# Mutating a nanobody against a bacterial BON domain-containing protein

Target, a bacterial BON domain-containing protein: MNSEIRMIAPFENESEVVKVDGLTVENRTDRVSIYGSVDLTLDRAGLLAARALKANVDAIVDSMEQRKDLPERIQLAPGKTVDNPFGSESN

Starting nanobody, numbered sequentially along the chain: EVQLVESGGGVVQPGGSLRLSCVASRIDFELNNMAWYRQTPGNQRDWLATIAVDSSGAYADSVKGRFTVSRDNAKNTVYLQMNSLRPEDTALYYCRDLTGKYWGQGTLVTVSS

Computed backbone of the complex, before any changes:
């Protein structure tokens, strides 16, 4: 079995999780979370990990750069009115 | 400078197939991650697929299972095999070099009965 680069589809779903050695890449529609650690050693194994990381970061950056309506900042904290059933038709 | 030339577009019936090609004029094509996008009039370009340097692919949910991205590094070419085409796949299709900032002119795909 060949090792293959595993990539998320950035910002397309809330469910994808891939690992790059010690890093975890978690997809969401409003963010991608990357956490953990990796040593990118100067050998073939390190190069493969670096290539996997690069593929995910390239895809993330490209997705963000192609958005015409990219805001300066988003609010990540949940709103206080999470159970407003009568507000569903605010449009 | 990188030039990207898409081809293979055309008119097909629903349920049909097309294979798009994108030829890149770069000496280090094998080092670049590549992507396919499509665009309908008045809308932003939509990401469809990314292909990594080892030919691993990732896909948008709207095309997963129907489209396959592949590459031939000897020919500096990326392919998009499109199966089970639907009228909503009608669009101008572009390839993109994720390392650079280049787009091609696009190739038109029309799916109509």
């Amino acid at each position: 079995m060949n090792s293959e680069i595993r990539m998320i589809a950035p910002f397309e779903n809330e469910s994808e999780v891939v690992k790059v050695d010690g890093l975890t890449v978690e997809n969401r529609t409003d963010r991608v979370s990357i956490y953990g650690s990796v040593d990118l050693t100067l050998d073939r194994a390190g190069l493969l990990a670096a290539r996997a990381l690069k593929a995910n970061v390239d895809a993330i950056v490209d997705s963000m750069e192609q958005r015409k309506d990219l805001p300066e900042r988003i609010q990540l904290a949940p709103g206080k009115t999470v159970d407003n059933p009568f507000g569903s038709e605010s449009n | 400078e990188v030039q990207l030339v898409e081809s293979g577009g055309g008119v097909v019936q629903p349920g049909g197939s097309l294979r798009l090609s994108c030829v890149a004029s770069r000496i280090d094509f094998e080092l670049n991650n590549m992507a396919w996008y499509r665009q309908t009039p008045g809308n932003q370009r939509d990401w469809l697929a990314t292909i990594a340097v080892d030919s691993s692919g990732a896909y948008a949910d709207s095309v997963k299972g129907r489209f396959t991205v592949s590459r031939d590094n000897a020919k500096n070419t990326v392919y998009l095999q499109m199966n089970s085409l639907r009228p909503e796949d009608t669009a101008l299709y572009y390839c993109r070099d994720l390392t650079g900032k280049y787009w091609g002119q696009g190739t038109l795909v029309t799916v109509s009965s």

Nothing was assayed; every structure and every effect on binding was predicted by a model.

## Mutant 1: R96->S

The predicted outcome for R96->S in CDR3, against the starting design, was a large loss. R96 had formed a salt bridge with target D62, and the mutant could not be placed reliably on the target. Serine probably lacked the charge and reach to serve that carboxylate. R96 stayed.

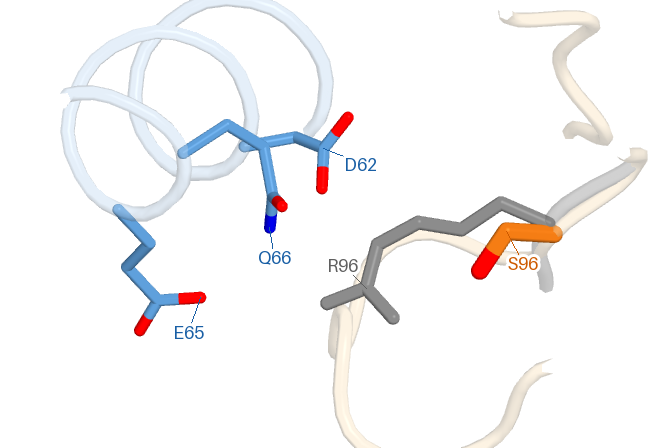
R96->S overlaid on the earlier pose near target D62, E65 and Q66, with the old side chain gray, the new one orange and target residues blue. These views use one predicted model apiece and draw its polar contacts as dashes; the discussion ignores those that don't recur across predictions.

## Mutant 2: A52->N

Looked at A52->N in CDR2. Predicted call: greatly reduced binding. Alanine had rested against target I5 and M7, whereas the mutant found no dependable pose. A larger, polar amide likely fitted poorly between these hydrophobic side chains, and A52 was kept.

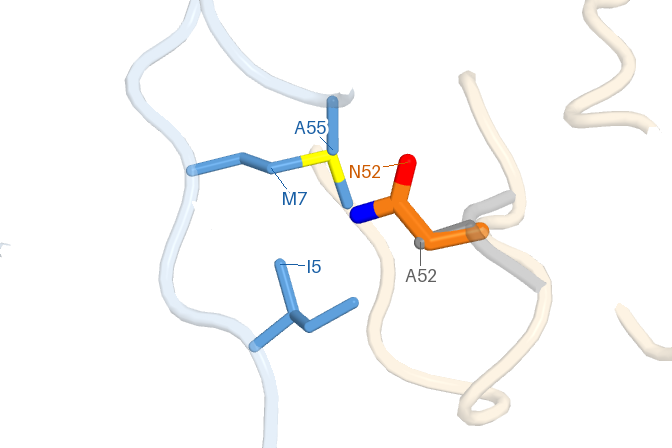
A52->N overlaid on the earlier pose, with target I5, M7 and A55.

## Mutant 3: L31->M and L98->D

Assessed L31->M in CDR1 with L98->D in CDR3; the binder was predicted to fall far short of the running best. L31 had only grazed target K54, while L98 had lain against target D58 and D62. The mutant's placement was uncertain. Repulsion between acids was plausible, but the mutations' effects could not be separated. Both were dropped.

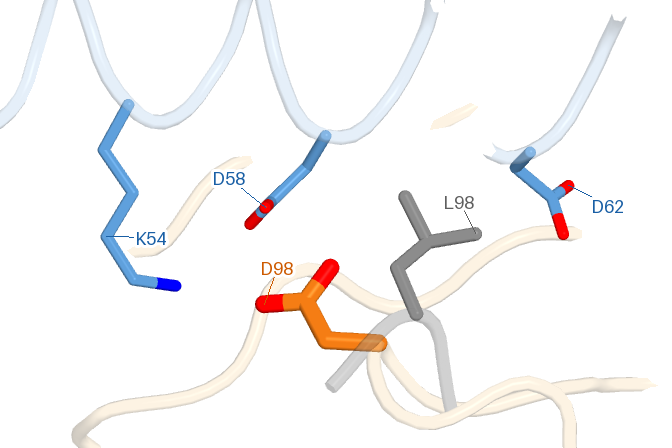
L98->D overlaid on the earlier pose, with target K54, D58 and D62.

## Mutant 4: L98->K

Within the binder, L98->K sharply decreased predicted affinity. Lysine might have complemented target D58 and D62, yet no credible complex emerged. This suggested that the position needed nonpolar packing against the helix more than an opposite charge. Lysine was rejected.

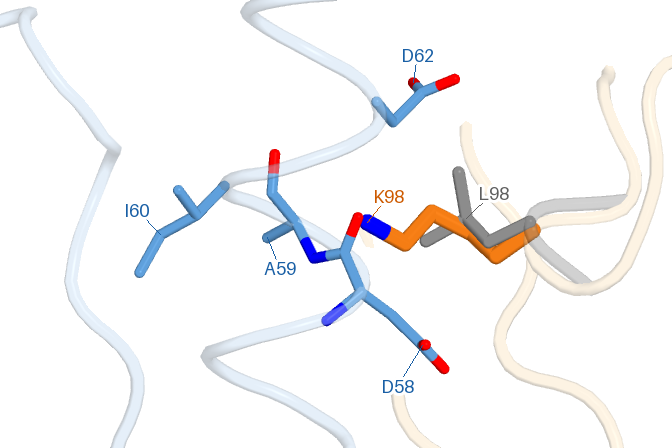
L98->K overlaid on the earlier pose, with target D58, A59, I60 and D62.

## Mutant 5: L98->I

With L98->I in place, the running best was predicted to be outperformed. Isoleucine kept leucine's contacts with target D58 and D62 and also reached target A59, while binder T99 gained a hydrogen bond to target D58. Branching nearer the backbone may have seated CDR3 more snugly on the helix. This became the running best.

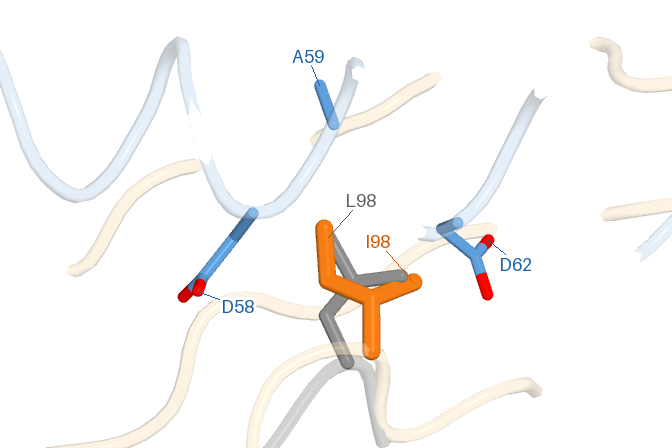
L98->I with target D58, A59 and D62.

## Mutant 6: S56->G

The S56->G mutant's modelled binding fell far below the running best. This CDR2 serine had touched target I5 and hydrogen-bonded to its backbone; with glycine, the pose was uncertain. Losing the hydroxyl and adding flexibility may have unsettled the loop in this particular sequence. The mutant was set aside.

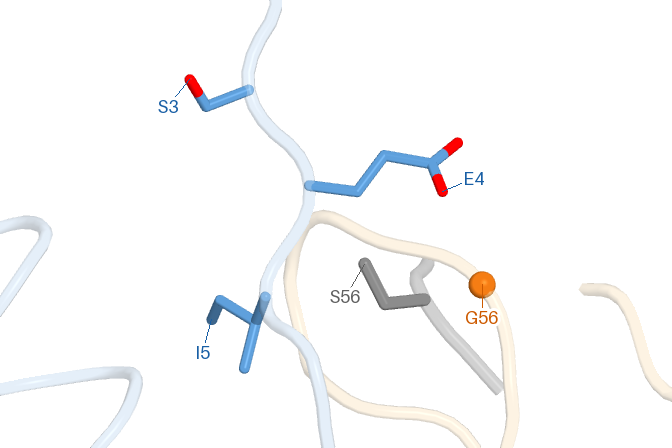
S56->G with target S3, E4 and I5.

## Mutant 7: R96->I

The predicted outcome for R96->I, against the running best, was a large loss. Isoleucine could not reproduce the salt bridge to target D62, and no trustworthy pose resulted. With serine also unfavorable, arginine's long, charged side chain seemed to be what mattered. R96 remained.

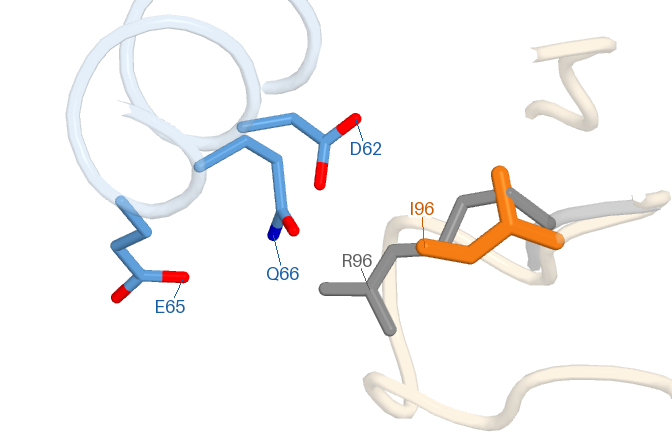
R96->I overlaid on the earlier pose, with target D62, E65 and Q66.

## Mutant 8: N33->Y

Looked at N33->Y in CDR1. Predicted call: much weaker binding. Asparagine had sat against target A55 and hydrogen-bonded to target D58, but the mutant had no well-defined placement. The aromatic ring was probably too bulky so close to the helix. N33 was retained.

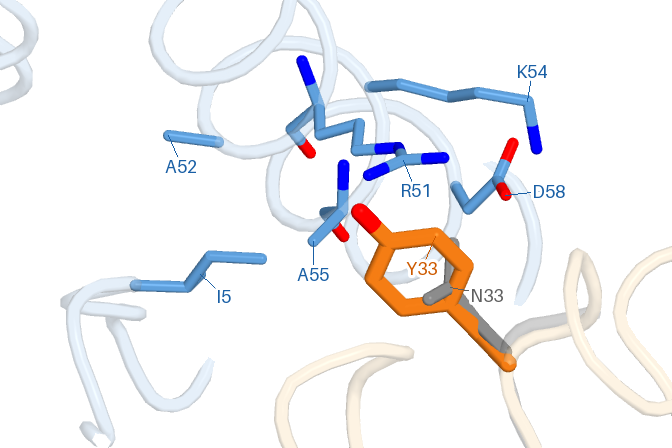
N33->Y overlaid on the earlier pose, with target I5, R51, A52, K54, A55 and D58.

## Mutant 9: S55->T and S56->R

Assessed S55->T with S56->R in CDR2; the binder substantially underperformed the running best in the prediction. S55 had made no lasting target contact, while S56 had held the backbone of target I5. The new pose was unreliable. Arginine may have crowded the target loop, though neither mutation was isolated. Neither was kept.

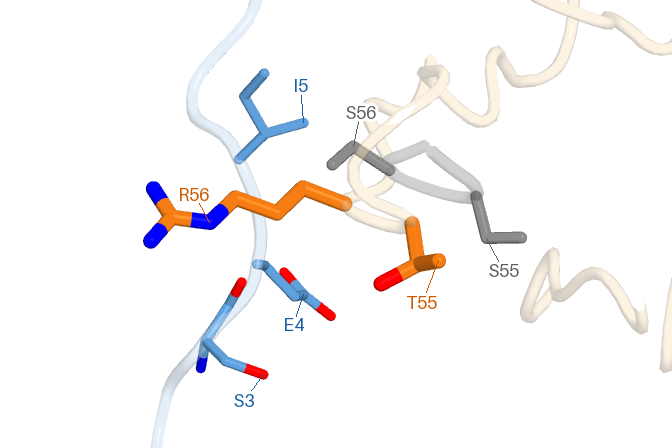
S56->R and S55->T with target S3, E4 and I5.

## Mutant 10: S56->L

Within the binder, S56->L greatly lowered computed affinity. Leucine could not supply serine's side-chain hydrogen bond to target I5, and the complex was left unresolved. Although I5 was hydrophobic, there seemed to be little room for a large side chain beside it. Leucine was discarded.

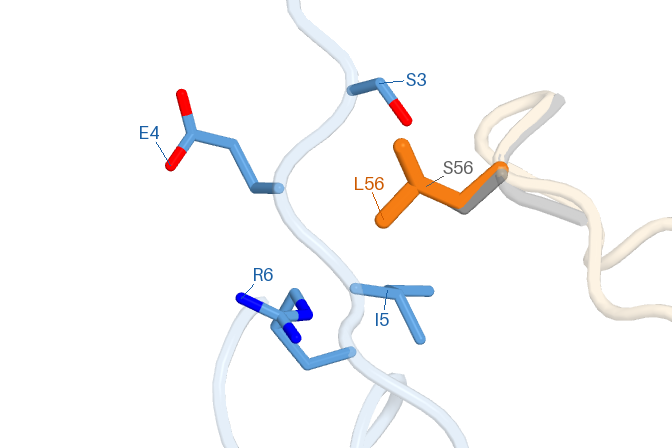
S56->L overlaid on the earlier pose, with target S3, E4, I5 and R6.

## Mutant 11: V53->T and S56->G

With V53->T and S56->G together in CDR2, the running best was predicted to be surpassed. T53 only brushed target I5 and R51, as valine had. G56 gave up serine's hydrogen bond and lightly touched target I5 and M7, while binder A52 lost its packing against M7. These contacts did not explain the gain.

S56->G alone had fared badly on the same background, so threonine made the difference when glycine was present, perhaps by changing the loop's preferred shape. V53->T was not tested alone. Both mutations entered the running best.

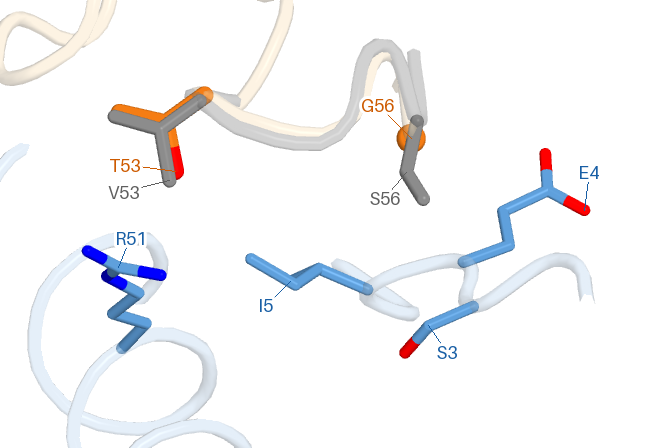
S56->G and V53->T with target S3, E4, I5 and R51.

## Mutant 12: I98->D

The I98->D mutant's predicted binding trailed the running best by a wide margin. Isoleucine had covered target D58, A59 and D62; aspartate gave no convincing pose. It probably sacrificed nonpolar packing while bringing a negative charge against the target's acids, this time with no accompanying mutation to share the blame. I98 stayed.

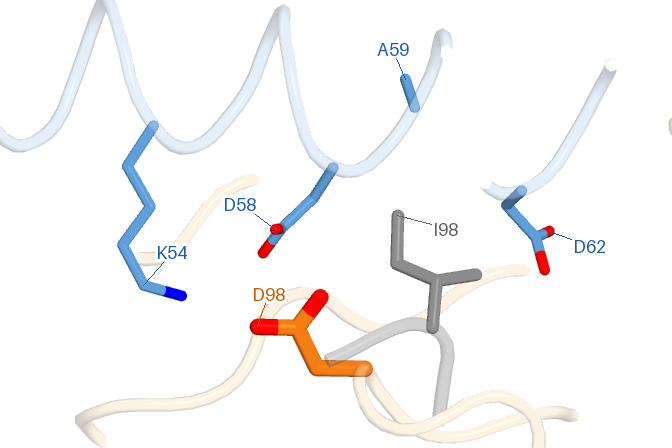
I98->D overlaid on the earlier pose, with target K54, D58, A59 and D62.

## Mutant 13: D54->W

The predicted outcome for D54->W in CDR2, against the running best, was a large loss. Aspartate had hydrogen-bonded to the backbone of target E4 and I5 and nestled against I5. The mutant could not be positioned with confidence, likely because a bulky indole could not replace a compact hydrogen-bond acceptor. D54 was kept.

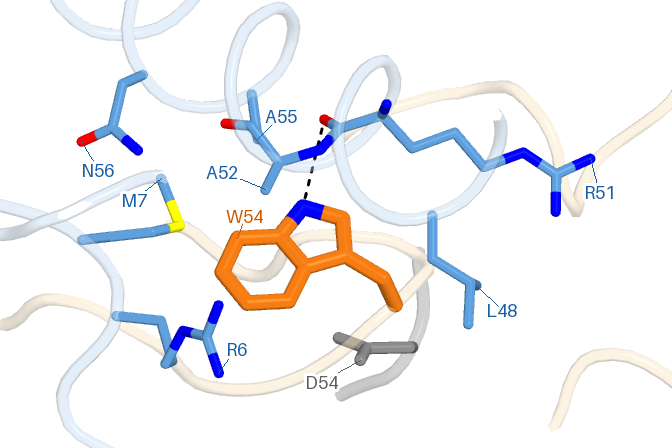
D54->W with target R6, M7, L48, R51, A52, A55 and N56.

## Mutant 14: G57->R

Looked at G57->R in CDR2. Predicted call: strongly reduced binding. Glycine had made no persistent target contact, and arginine formed a salt bridge with target E4. However, binder A52 lost its packing on target I5, binder D54 its hydrogen bond to the E4 backbone, and binder I98 its contact with target A59. The new charge pair apparently came at the expense of the wider fit, and arginine was dropped.

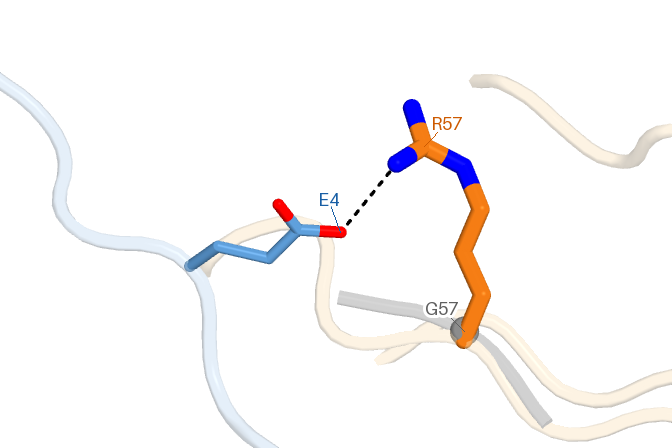
G57->R with target E4.

## Mutant 15: D54->L

Assessed D54->L; the binder was expected to perform far worse than the running best. Leucine was closer to aspartate in shape, but its side chain could not hydrogen-bond to the backbone of target E4 and I5. No reliable pose was found, suggesting that modest size was not enough. The mutation was rejected.

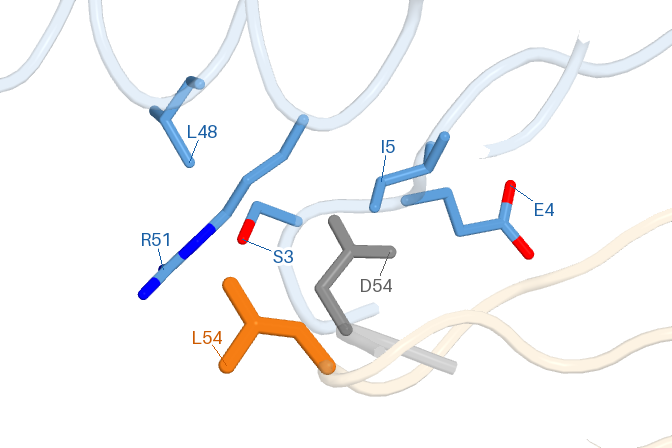
D54->L with target S3, E4, I5, L48 and R51.

## Mutant 16: D54->E

Within the binder, D54->E markedly decreased predicted affinity. Glutamate formed a salt bridge with target R51 in place of aspartate's contacts with target E4 and I5. Binder S55 gained a backbone-to-backbone hydrogen bond with I5, and binder A58 met target A9, but these evidently did not compensate. Since the charge was unchanged, aspartate's shorter reach seemed important. D54 remained.

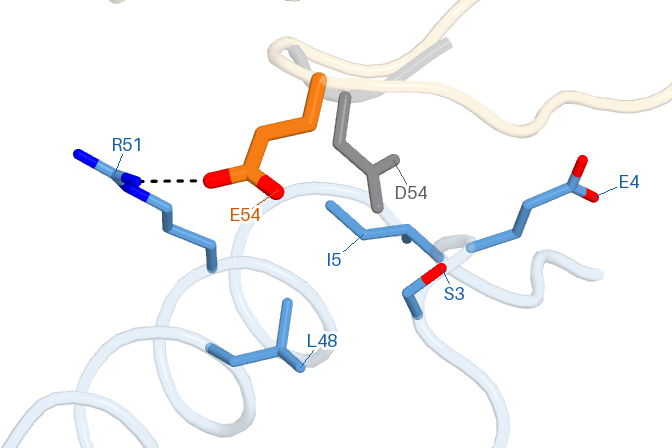
D54->E with target S3, E4, I5, L48 and R51.

## Mutant 17: G57->A

With G57->A in place, the running best was predicted to be outperformed. Neither glycine nor alanine touched the target consistently, so contacts offered no explanation. A methyl group may have steadied CDR2 beside the flexible G56 without the disruption seen with arginine. This became the running best.

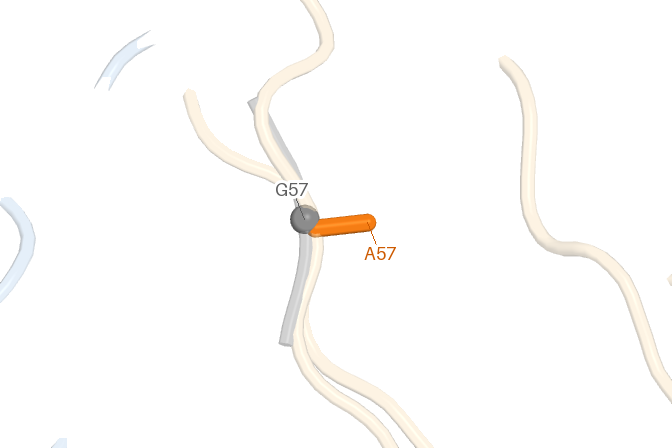
G57->A, with no target residue near enough to draw.

## Mutant 18: Y59->F

The Y59->F mutant's predicted binding roughly paralleled the running best. At this CDR2 position, both rings only skimmed target A9, so the hydroxyl seemed to contribute little. Y59 was retained.

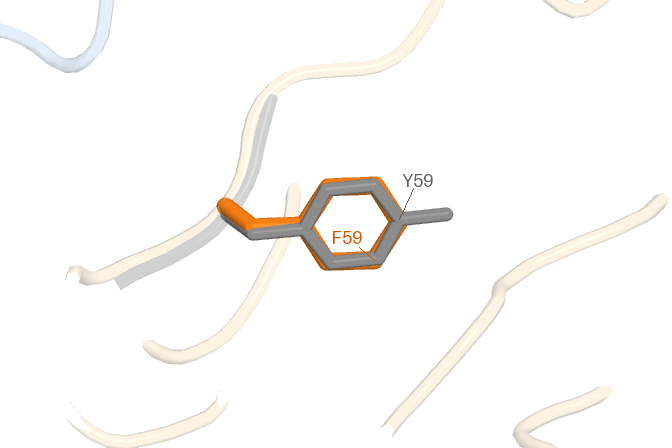
Y59->F, with no target residue near enough to draw.

## The resulting design

Mutant 17 was the best overall, carrying V53->T, S56->G, G57->A and L98->I. It was predicted to bind far better than the starting nanobody, with moderate confidence in the modelled interface.

Final sequence: EVQLVESGGGVVQPGGSLRLSCVASRIDFELNNMAWYRQTPGNQRDWLATIATDSGAAYADSVKGRFTVSRDNAKNTVYLQMNSLRPEDTALYYCRDITGKYWGQGTLVTVSS

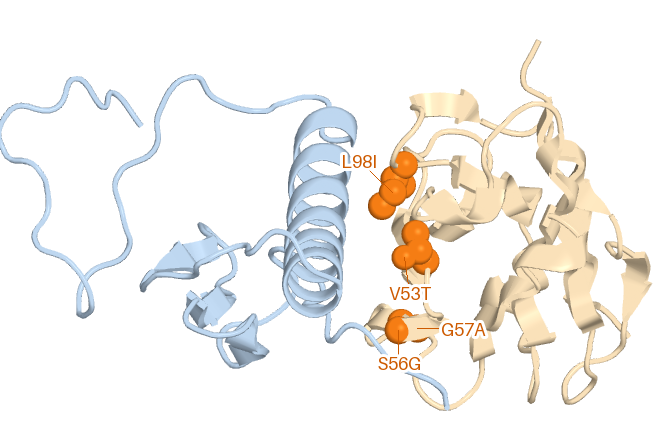
The whole final complex, with the target pale blue, the binder pale orange and side chains that differ from the start as orange spheres.

## What the predictions favored

Against the target's acidic helix, the predictions favored a long, positive R96 paired with target D62, a compact amide at N33 bonding to target D58, and a branched, nonpolar I98 over target D58, A59 and D62. Binder T99, Y37 and K101 added polar contacts with target D58, D62 and E65, respectively, although these binder positions were never varied.

Against the target's N-terminal loop, they favored a short, acidic D54 holding the backbone of target E4 and I5, a small A52 against target I5, and a compact CDR2 with T53, G56 and A57 together. Further packing came from untested binder positions: T50 and A58 on target M7, W47 on target A9 and E12, Y37 and W103 on target Q66, and Q44 on target K68.

On the binder, the predictions argued against removing R96's charge, putting either charge at 98, enlarging 33 or 52, adding long side chains at 56 or 57, using G56 without T53, or replacing D54, even with glutamate. New salt bridges were not favored when they displaced the existing backbone hydrogen bonds and close packing.